# Tuning a nanobody against an Actinomycetes cupin domain protein

Target, a cupin domain protein from Actinomycetes: MTTWVLSGDDGRNGLTVARIRVVRPASRRPEDQRVHPGRDWFTVLSGTIELLLGEREVLVHEGEAASFSTMTPHAFGARGGPAEVIAVFDPDGERNHVDA

Starting nanobody (numbered sequentially, not by an antibody scheme): DVQLVESGGGSVQAGGSLRLSCAASGRISIIEVMAWFRQAPGKEREFVVAISWSDGSTSYADSVKGRFTISVDNAKDTVYLQMNSLKPEDTAVYYCAAQKKGPHFMPPDYYWGLGTQVTVSS

The predicted pose of the binder on its target:
Amino acid sequence: MTTWVLSGDDGRNGLTVARIRVVRPASRRPEDQRVHPGRDWFTVLSGTIELLLGEREVLVHEGEAASFSTMTPHAFGARGGPAEVIAVFDPDGERNHVDA
Amino acid sequence: DVQLVESGGGSVQAGGSLRLSCAASGRISIIEVMAWFRQAPGKEREFVVAISWSDGSTSYADSVKGRFTISVDNAKDTVYLQMNSLKPEDTAVYYCAAQKKGPHFMPPDYYWGLGTQVTVSS
């Protein structure tokens, strides 16, 4: 997994925007699923993402997007080869709810 | 660094209740989430419940929703798991876990307790 942070650290709205290249499948181990307050968004630029939400699996294909509560245990990985996404998340739970 | 001490495990009959405690000590400020996991013999470890230190938000596994309740006592740096309507399927070692603050795109980093046995007989 390689991450390029695209947003500046200027404090505006508190959101982080990153381009992420994902090459491996998501780990199926529950302890590899992260939990934190807030909400994440991503859109798939290329390839297919498998998004794990607890015991659920959601495939997100090229040109599609997903948004989910990050208090749900979650992980993501690539399915069928490398994938790239633009993701939006914030450093704090309260800032994660700012409308863009 | 963080130490986690669990207590409250034991044996009960189906339909009974138990209350688990997990006392955290050390560098509490580096923790963002407290969680309970469980593992039955021959099975994979399973997420049970989590609570955020910052806002008290919770997340429950579907298998325990409505029966288990997590709470926190910030004055004692302790989380509790109230387990009601227990079933034989709830039999497992229950682990308290503390998720360390870190970048959201990185895998989680947990501190773990040693576990406490819960046994539910039919």
């Amino acid at each position: 997994m390689t991450t390029w942070v695209l947003s500046g650290d200027d404090g505006r709205n508190g959101l982080t925007v990153a381009r992420i290249r994902v090459v491996r499948p998501a780990s199926r181990r529950p302890e590899d699923q992260r939990v934190h307050p807030g909400r994440d968004w991503f859109t798939v630029l290329s390839g297919t993402i498998e998004l794990l939400l607890g015991e659920r699996e959601v495939l997100v294909h090229e040109g599609e997007a997903a948004s989910f509560s990050t208090m749900t245990p979650h992980a993501f990985g690539a399915r069928g080869g490398p994938a790239e996404v633009i993701a939006v998340f914030d450093p704090d739970g309260e800032r994660n709810h700012v409308d863009a | 660094d963080v130490q986690l001490v669990e207590s409250g495990g034991g044996s009960v009959q189906a339909g009974g209740s138990l209350r688990l405690s997990c006392a955290a000590s050390g560098r509490i400020s580096i923790i963002e989430v407290m969680a309970w996991f469980r593992q039955a013999p021959g099975k994979e470890r399973e997420f049970v419940v989590a609570i955020s230190w910052s806002d008290g938000s919770t997340s429950y596994a579907d298998s325990v929703k409505g029966r288990f309740t997590i709470s926190v006592d910030n004055a004692k740096d302790t989380v509790y798991l109230q387990m009601n309507s227990l079933k034989p399927e709830d039999t497992a070692v229950y682990y308290c876990a503390a998720q360390k603050k870190g970048p959201h795109f990185m895998p989680p980093d947990y501190y773990w307790g040693l576990g406490t046995q819960v046994t539910v007989s039919s």

All structures and binding effects here come from computer modelling, with nothing measured.

## CDR2 and the target's Pro37 and Met71

The first mutant, Ser52→Leu/Asp55→Asn, comes out behind the starting sequence in the prediction. In the parent, the binder's Ser52 rests against the target's Pro37 and Met71, and Asp55 also meets Pro37. Leu52 keeps only Pro37, Asn55 has no lasting contact, and nearby Ser57 leaves Met71. This loosening of CDR2 may outweigh a new contact between the binder's Ala50 and the target's Val35.

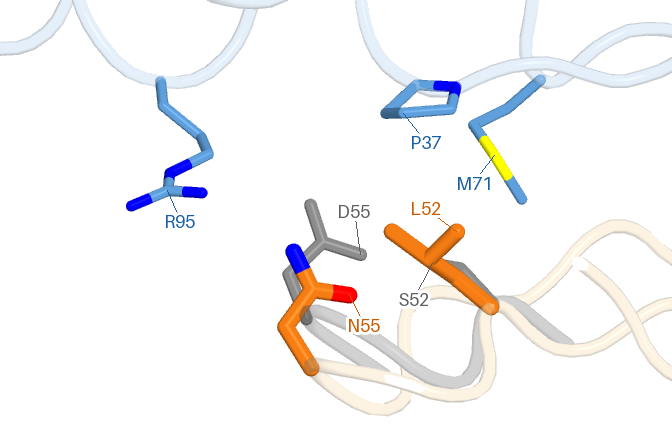
Ser52→Leu/Asp55→Asn near Pro37, Met71 and Arg95, with old side chains gray, new ones orange and target residues blue. The close-ups each come from a single predicted structure, whose polar contacts are dashed; a bond that most other predictions lack is treated as absent in the text.

Ser52→Leu alone is predicted to weaken binding sharply. Leucine touches the target's Pro37 and Met71 just as serine does, so the contacts don't explain the drop. The spot may simply suit a small side chain.

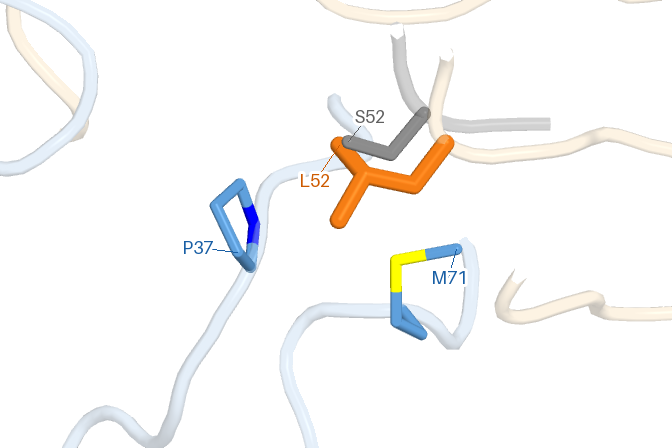
Ser52→Leu with the target's Pro37 and Met71.

## CDR3 and the target's Arg34 and Phe89

With Tyr110→Val in CDR3, predicted affinity stays about level. Tyrosine only grazes the target's Glu31 and Gln33, and valine grazes Glu31, so the ring apparently contributes little here. The parent sequence stays.

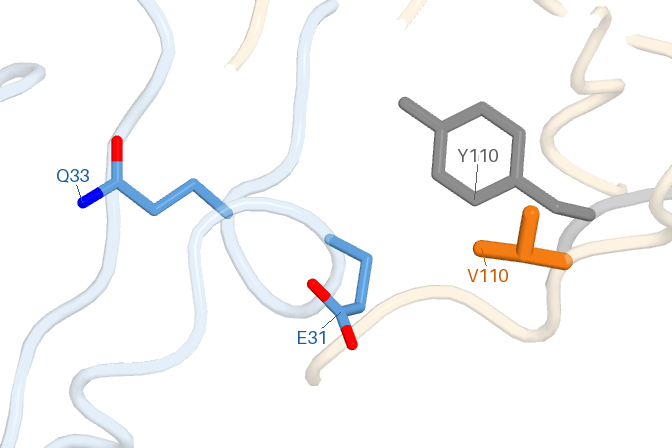
Tyr110→Val with the target's Glu31 and Gln33.

Gln99→Glu/His104→Pro is strongly disfavored by the calculation. Glu99 keeps glutamine's hydrogen bond to the target's Val35 backbone and adds a salt bridge to Arg34. Pro104 trades histidine's contacts with the target's His36 and Asp90 backbone for Phe89, while the binder's Pro107 loses its backbone bond to Arg34. A new salt bridge evidently guarantees nothing.

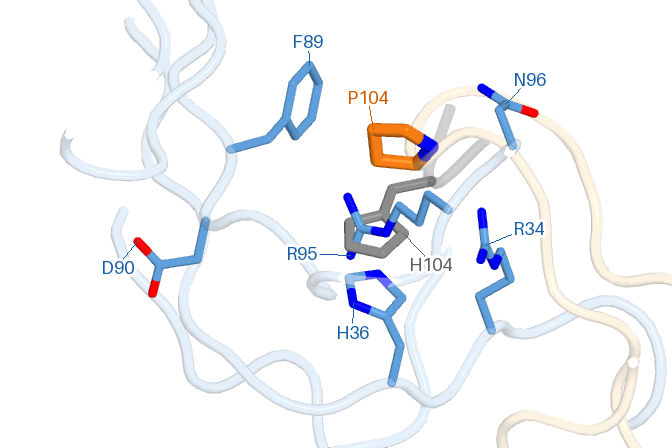
His104→Pro with the target's Arg34, His36, Phe89, Asp90, Arg95 and Asn96.

Phe105→Trp/Met106→Glu comes out ahead in the prediction and becomes the parent sequence. Tryptophan keeps phenylalanine's contacts with the target's Thr3 and Phe89 and reaches Ile20 too. Binder position 106 bonds to the target's Arg34 through its backbone, which glutamate does equally well. Fuller hydrophobic packing is a plausible explanation, though neither swap is tested alone.

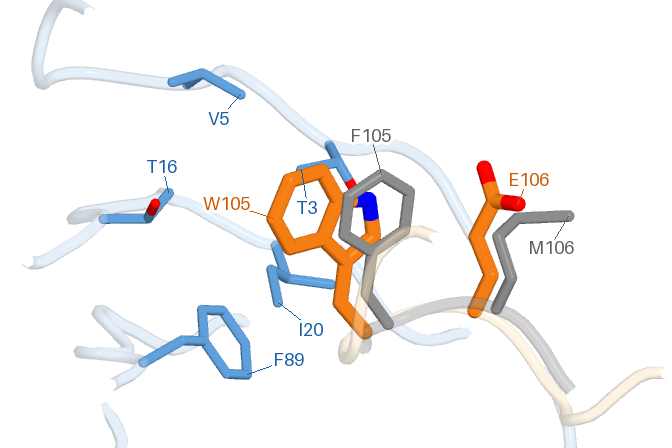
Phe105→Trp/Met106→Glu with the target's Thr3, Val5, Thr16, Ile20 and Phe89.

On this parent, His104→Pro by itself increases predicted affinity and is carried forward. Proline gives up histidine's contacts with the target's Arg34 and His36 to lie against Phe89, and the backbones of the binder's Lys100 and Gly102 now hydrogen-bond to Arg34. Proline restricts backbone motion and may hold CDR3 in a useful shape. That casts suspicion on Glu99 in the earlier pairing, although the parent also differed.

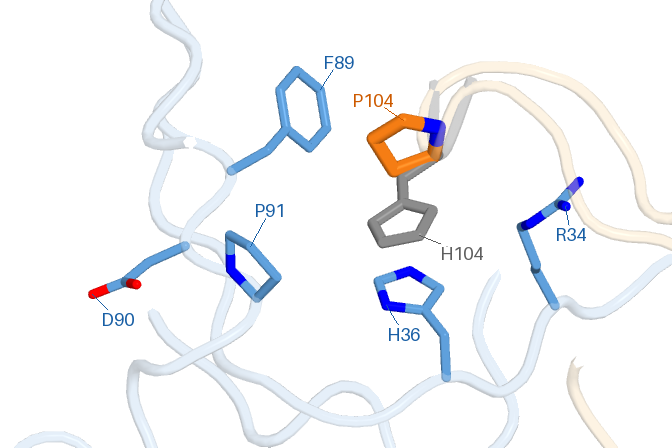
His104→Pro with the target's Arg34, His36, Phe89, Asp90 and Pro91.

## The three CDRs around the target's Arg34–Pro37 loop

The mutant Glu32→Asp/Gly102→Asp is less likely to bind, by the model. In CDR1, Glu32 forms a salt bridge with the target's Arg34, and aspartate, one carbon shorter, apparently cannot reach. In CDR3, the backbone bonds from positions 100 and 102 to Arg34 also disappear. Either swap could be responsible.

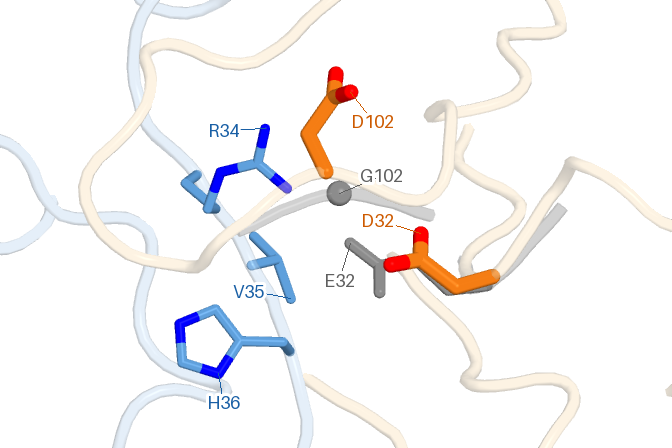
Glu32→Asp/Gly102→Asp with the target's Arg34, Val35 and His36.

Glu32→Lys/Ser52→Asn falls far behind in the prediction. The model cannot place this binder with any confidence, so there are no new contacts to interpret. The swaps do reverse the charge that paired with the target's Arg34 and enlarge the residue against Pro37, and both could hurt.

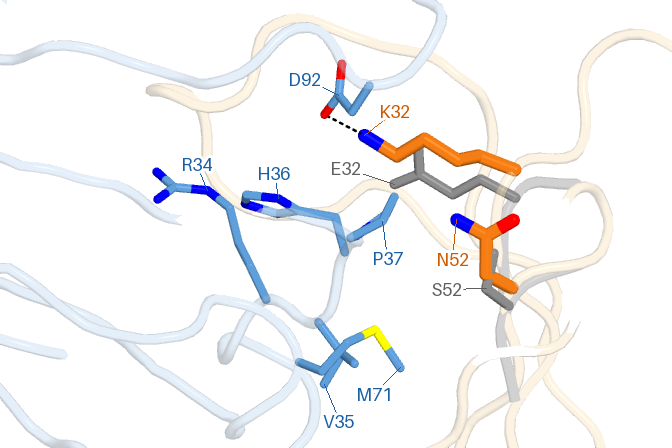
Glu32→Lys/Ser52→Asn with the target's Arg34, Val35, His36, Pro37, Met71 and Asp92.

Predicted affinity decreases with Ala50→Met/Ser54→Arg in CDR2. Both original residues hardly reach the target. Met50 now lies against its Val35, His36 and Pro37, while Arg54 bonds to the Pro91 backbone and forms a salt bridge with Asp92. However, the binder's Val33 loses Val35, its Phe37 loses Glu31, and its Lys100 loses Arg34. The added bulk may shift the nanobody off its existing footing.

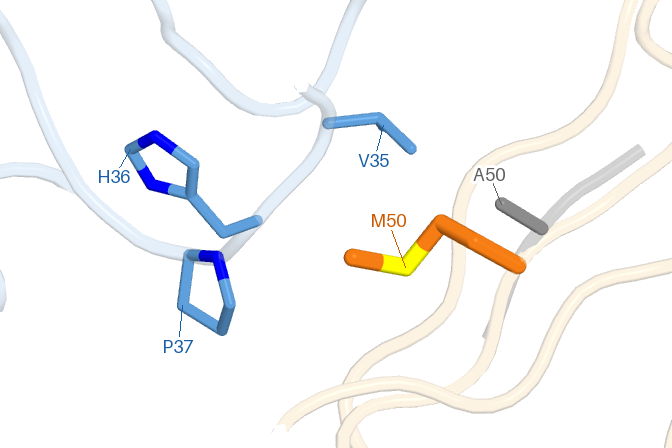
Ala50→Met with the target's Val35, His36 and Pro37.

The calculation heavily disfavors Ser52→Asp/Thr58→Tyr. Asp52 still touches the target's Pro37, and Tyr58 skims Met71 as threonine did, so the contacts offer little explanation. A charge against a nonpolar proline may be costly, and aspartate, like leucine and asparagine, is larger than serine.

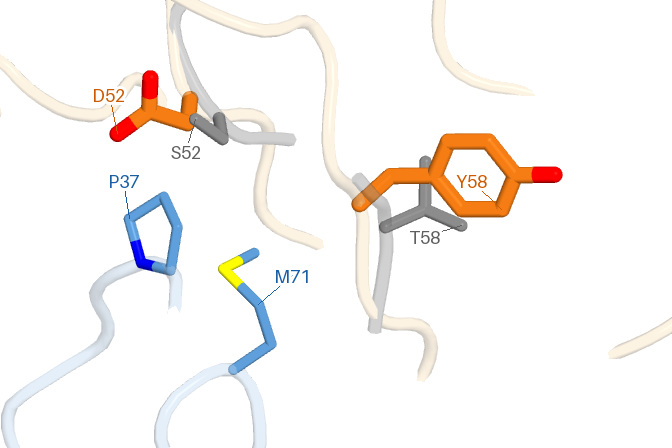
Ser52→Asp/Thr58→Tyr with the target's Pro37 and Met71.

Glu32→Lys/Thr58→Leu is also predicted to weaken binding greatly. Lys32 finds the target's His36 and a salt bridge to Asp92, but puts a positive charge beside Arg34, which loses its bonds to the binder's Lys100 and Gly102 backbones. Position 58 remains at the fringe of Met71, making charge repulsion the likelier cause.

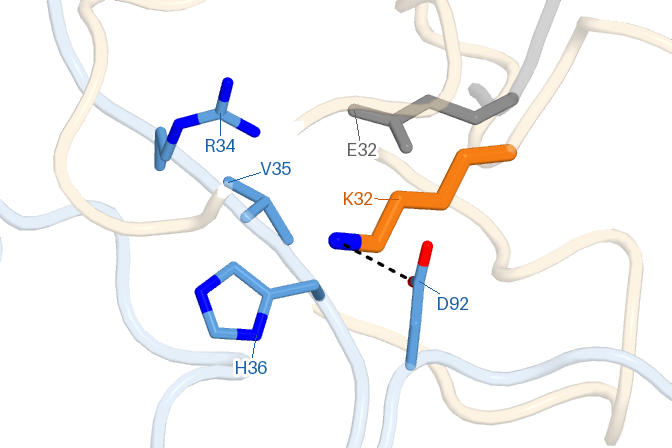
Glu32→Lys with the target's Arg34, Val35, His36 and Asp92.

Thr58→Ala/Gly102→Glu comes out behind the parent sequence in the prediction. Ala58 is as peripheral as threonine, but Glu102 only brushes the target's Arg34, and the backbone bonds to that arginine from binder positions 100, 102 and 107 all vanish. Together with the aspartate mutant, this suggests the loop needs glycine's flexibility or small size more than another negative charge.

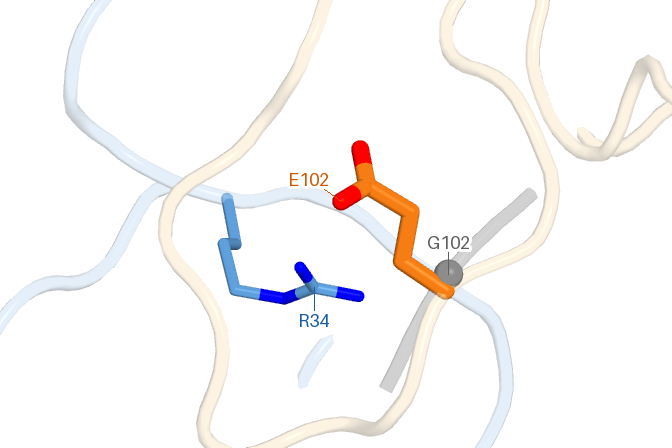
Gly102→Glu with the target's Arg34.

## CDR3 between the target's strands and helix

Trp105→Leu/Tyr110→Arg is predicted to strengthen binding, and it becomes the parent sequence. Tryptophan lay against the target's Thr3, Val5 and Phe89, whereas leucine sits against Met1, Phe76 and Phe89. Arg110 replaces tyrosine's packing on the target's Glu31 with hydrogen bonds to the backbones of Glu31 and Gln33.

The grip on the target's Arg34 rearranges too. Backbone bonds from binder positions 100, 102 and 107 give way to one from Pro103, and Gln99 now packs against the arginine. Better hydrophobic fit, the new polar anchoring or both could explain the gain.

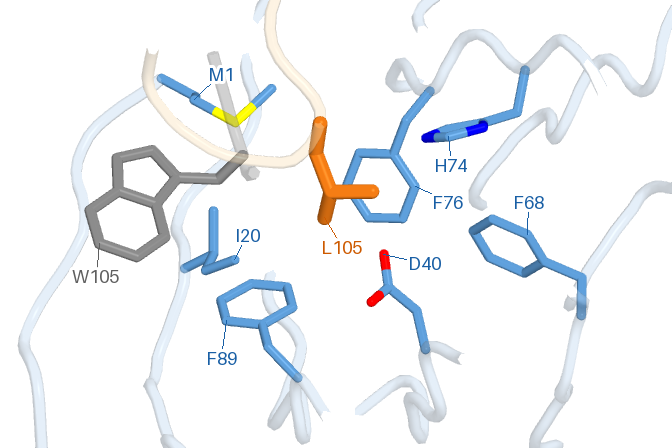
Trp105→Leu with the target's Met1, Ile20, Asp40, Phe68, His74, Phe76 and Phe89.

## CDR2 and the base of CDR3

Asp55→Asn alone leaves predicted binding essentially unchanged and is not kept. Both side chains rest on the target's Pro37, so the charge seems unimportant. This fits leucine being the harmful swap in the first mutant.

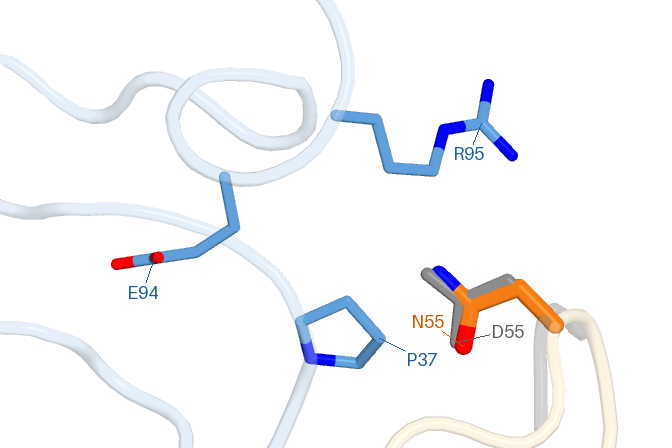
Asp55→Asn with the target's Pro37, Glu94 and Arg95.

With Asp55→Met/Gln99→Val, predicted affinity decreases steeply. Met55 leaves the target's Pro37 for Glu94. Val99 cannot make glutamine's side-chain hydrogen bond to the Val35 backbone, and no longer packs against Arg34. The binder's Glu32 loses its salt bridge and its framework Phe37 loses the target's Pro30 and Glu31, suggesting that the whole pose slips.

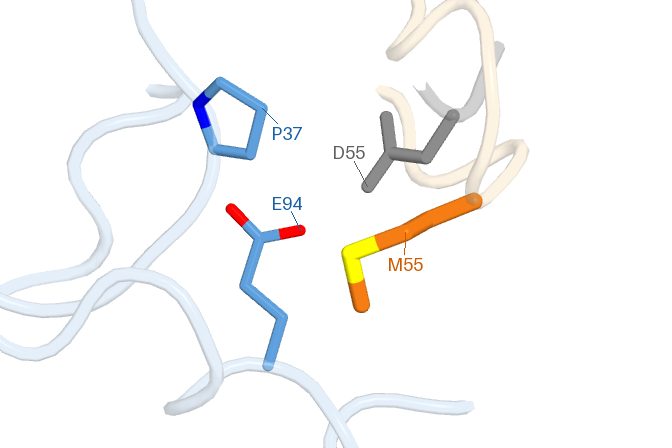
Asp55→Met with the target's Pro37 and Glu94.

Ser52→Arg/Ser59→Thr is much less likely to bind, by the model. Thr59 preserves serine's packing and backbone hydrogen bond with the target's Met71. Arg52 still meets Pro37, but its binder neighbors Asp55 and Ser57 lose Pro37 and Met71 respectively. Crowding at position 52 is again the natural suspect.

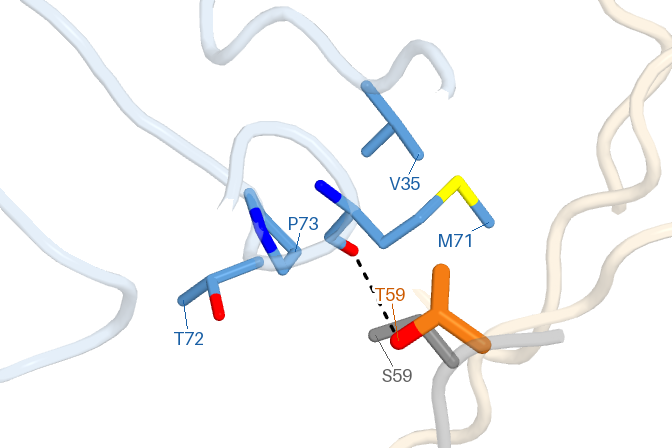
Ser59→Thr with the target's Val35, Met71, Thr72 and Pro73.

Gln99→Tyr/Lys100→Tyr lands well behind in the prediction, a large loss. Tyr99 touches the target's Val35 without hydrogen-bonding to it, and Tyr100 loses even lysine's faint contact with Arg34. As in the Val99 mutant, the binder's Glu32 abandons Arg34 for Pro37, hinting that Gln99 helps keep this salt bridge aligned.

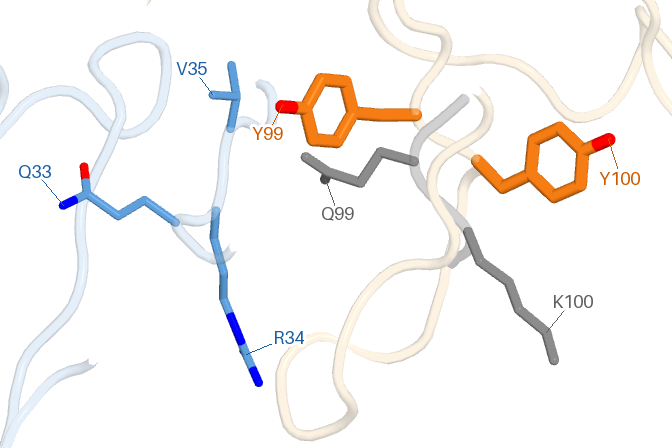
Gln99→Tyr/Lys100→Tyr with the target's Gln33, Arg34 and Val35.

Gln99→Ser/Leu105→Phe is disfavored by the calculation. Phe105 retains leucine's partners and adds the target's Ile20 and Asp40. Serine, though, seems too short to bond to the Val35 backbone, and the binder's Glu32 again loses its salt bridge. That recurring pattern points to position 99, without clearing phenylalanine.

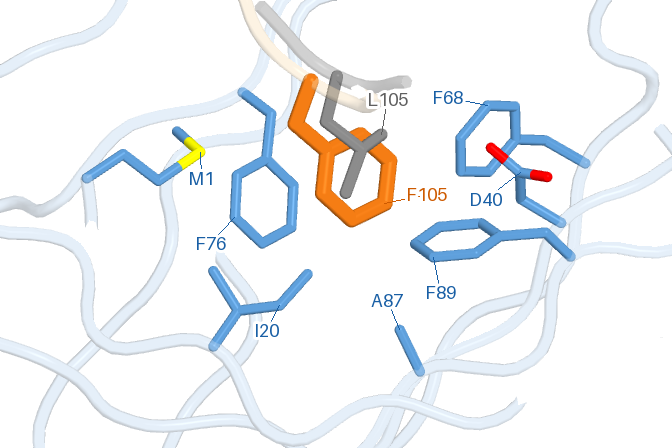
Leu105→Phe with the target's Met1, Ile20, Asp40, Phe68, Phe76, Ala87 and Phe89.

## What this target wants from a binder

The best design carries His104→Pro/Phe105→Leu/Met106→Glu/Tyr110→Arg, all in CDR3. It comes out far ahead of the start in the prediction, with a confidently modelled interface.

Final sequence: DVQLVESGGGSVQAGGSLRLSCAASGRISIIEVMAWFRQAPGKEREFVVAISWSDGSTSYADSVKGRFTISVDNAKDTVYLQMNSLKPEDTAVYYCAAQKKGPPLEPPDRYWGLGTQVTVSS

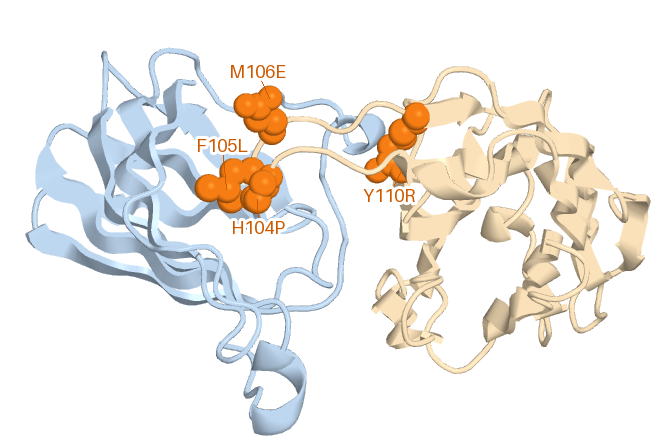
The final complex, with the target pale blue, the binder pale orange and side chains that differ from the start as orange spheres.

The predictions favor a binder organized around the target's Arg34 and Val35. Binder Glu32 supplies a long acidic side chain for the arginine, Gln99 offers a neutral amide to the Val35 backbone, and the CDR3 backbone adds hydrogen bonds to Arg34. Every mutant altering Glu32, Gln99 or Gly102 falls behind in the model, though each carries a second swap.

On the hydrophobic patch around the target's Phe89, the calculation favors proline at 104, the only gain traced to a single swap, and a nonpolar residue at 105, leucine in the best design. Beside the target's helix, that design uses Arg110 for backbone hydrogen bonds, with framework Phe37 and Trp112 packing against Glu31.

In CDR2, the predictions favor small residues against the target's Pro37 and Met71, above all Ser52, while position 55 accepts aspartate or asparagine. They argue against bulk at 52, a positive charge at 32, an acidic residue at 102, and new contacts gained at the expense of existing ones.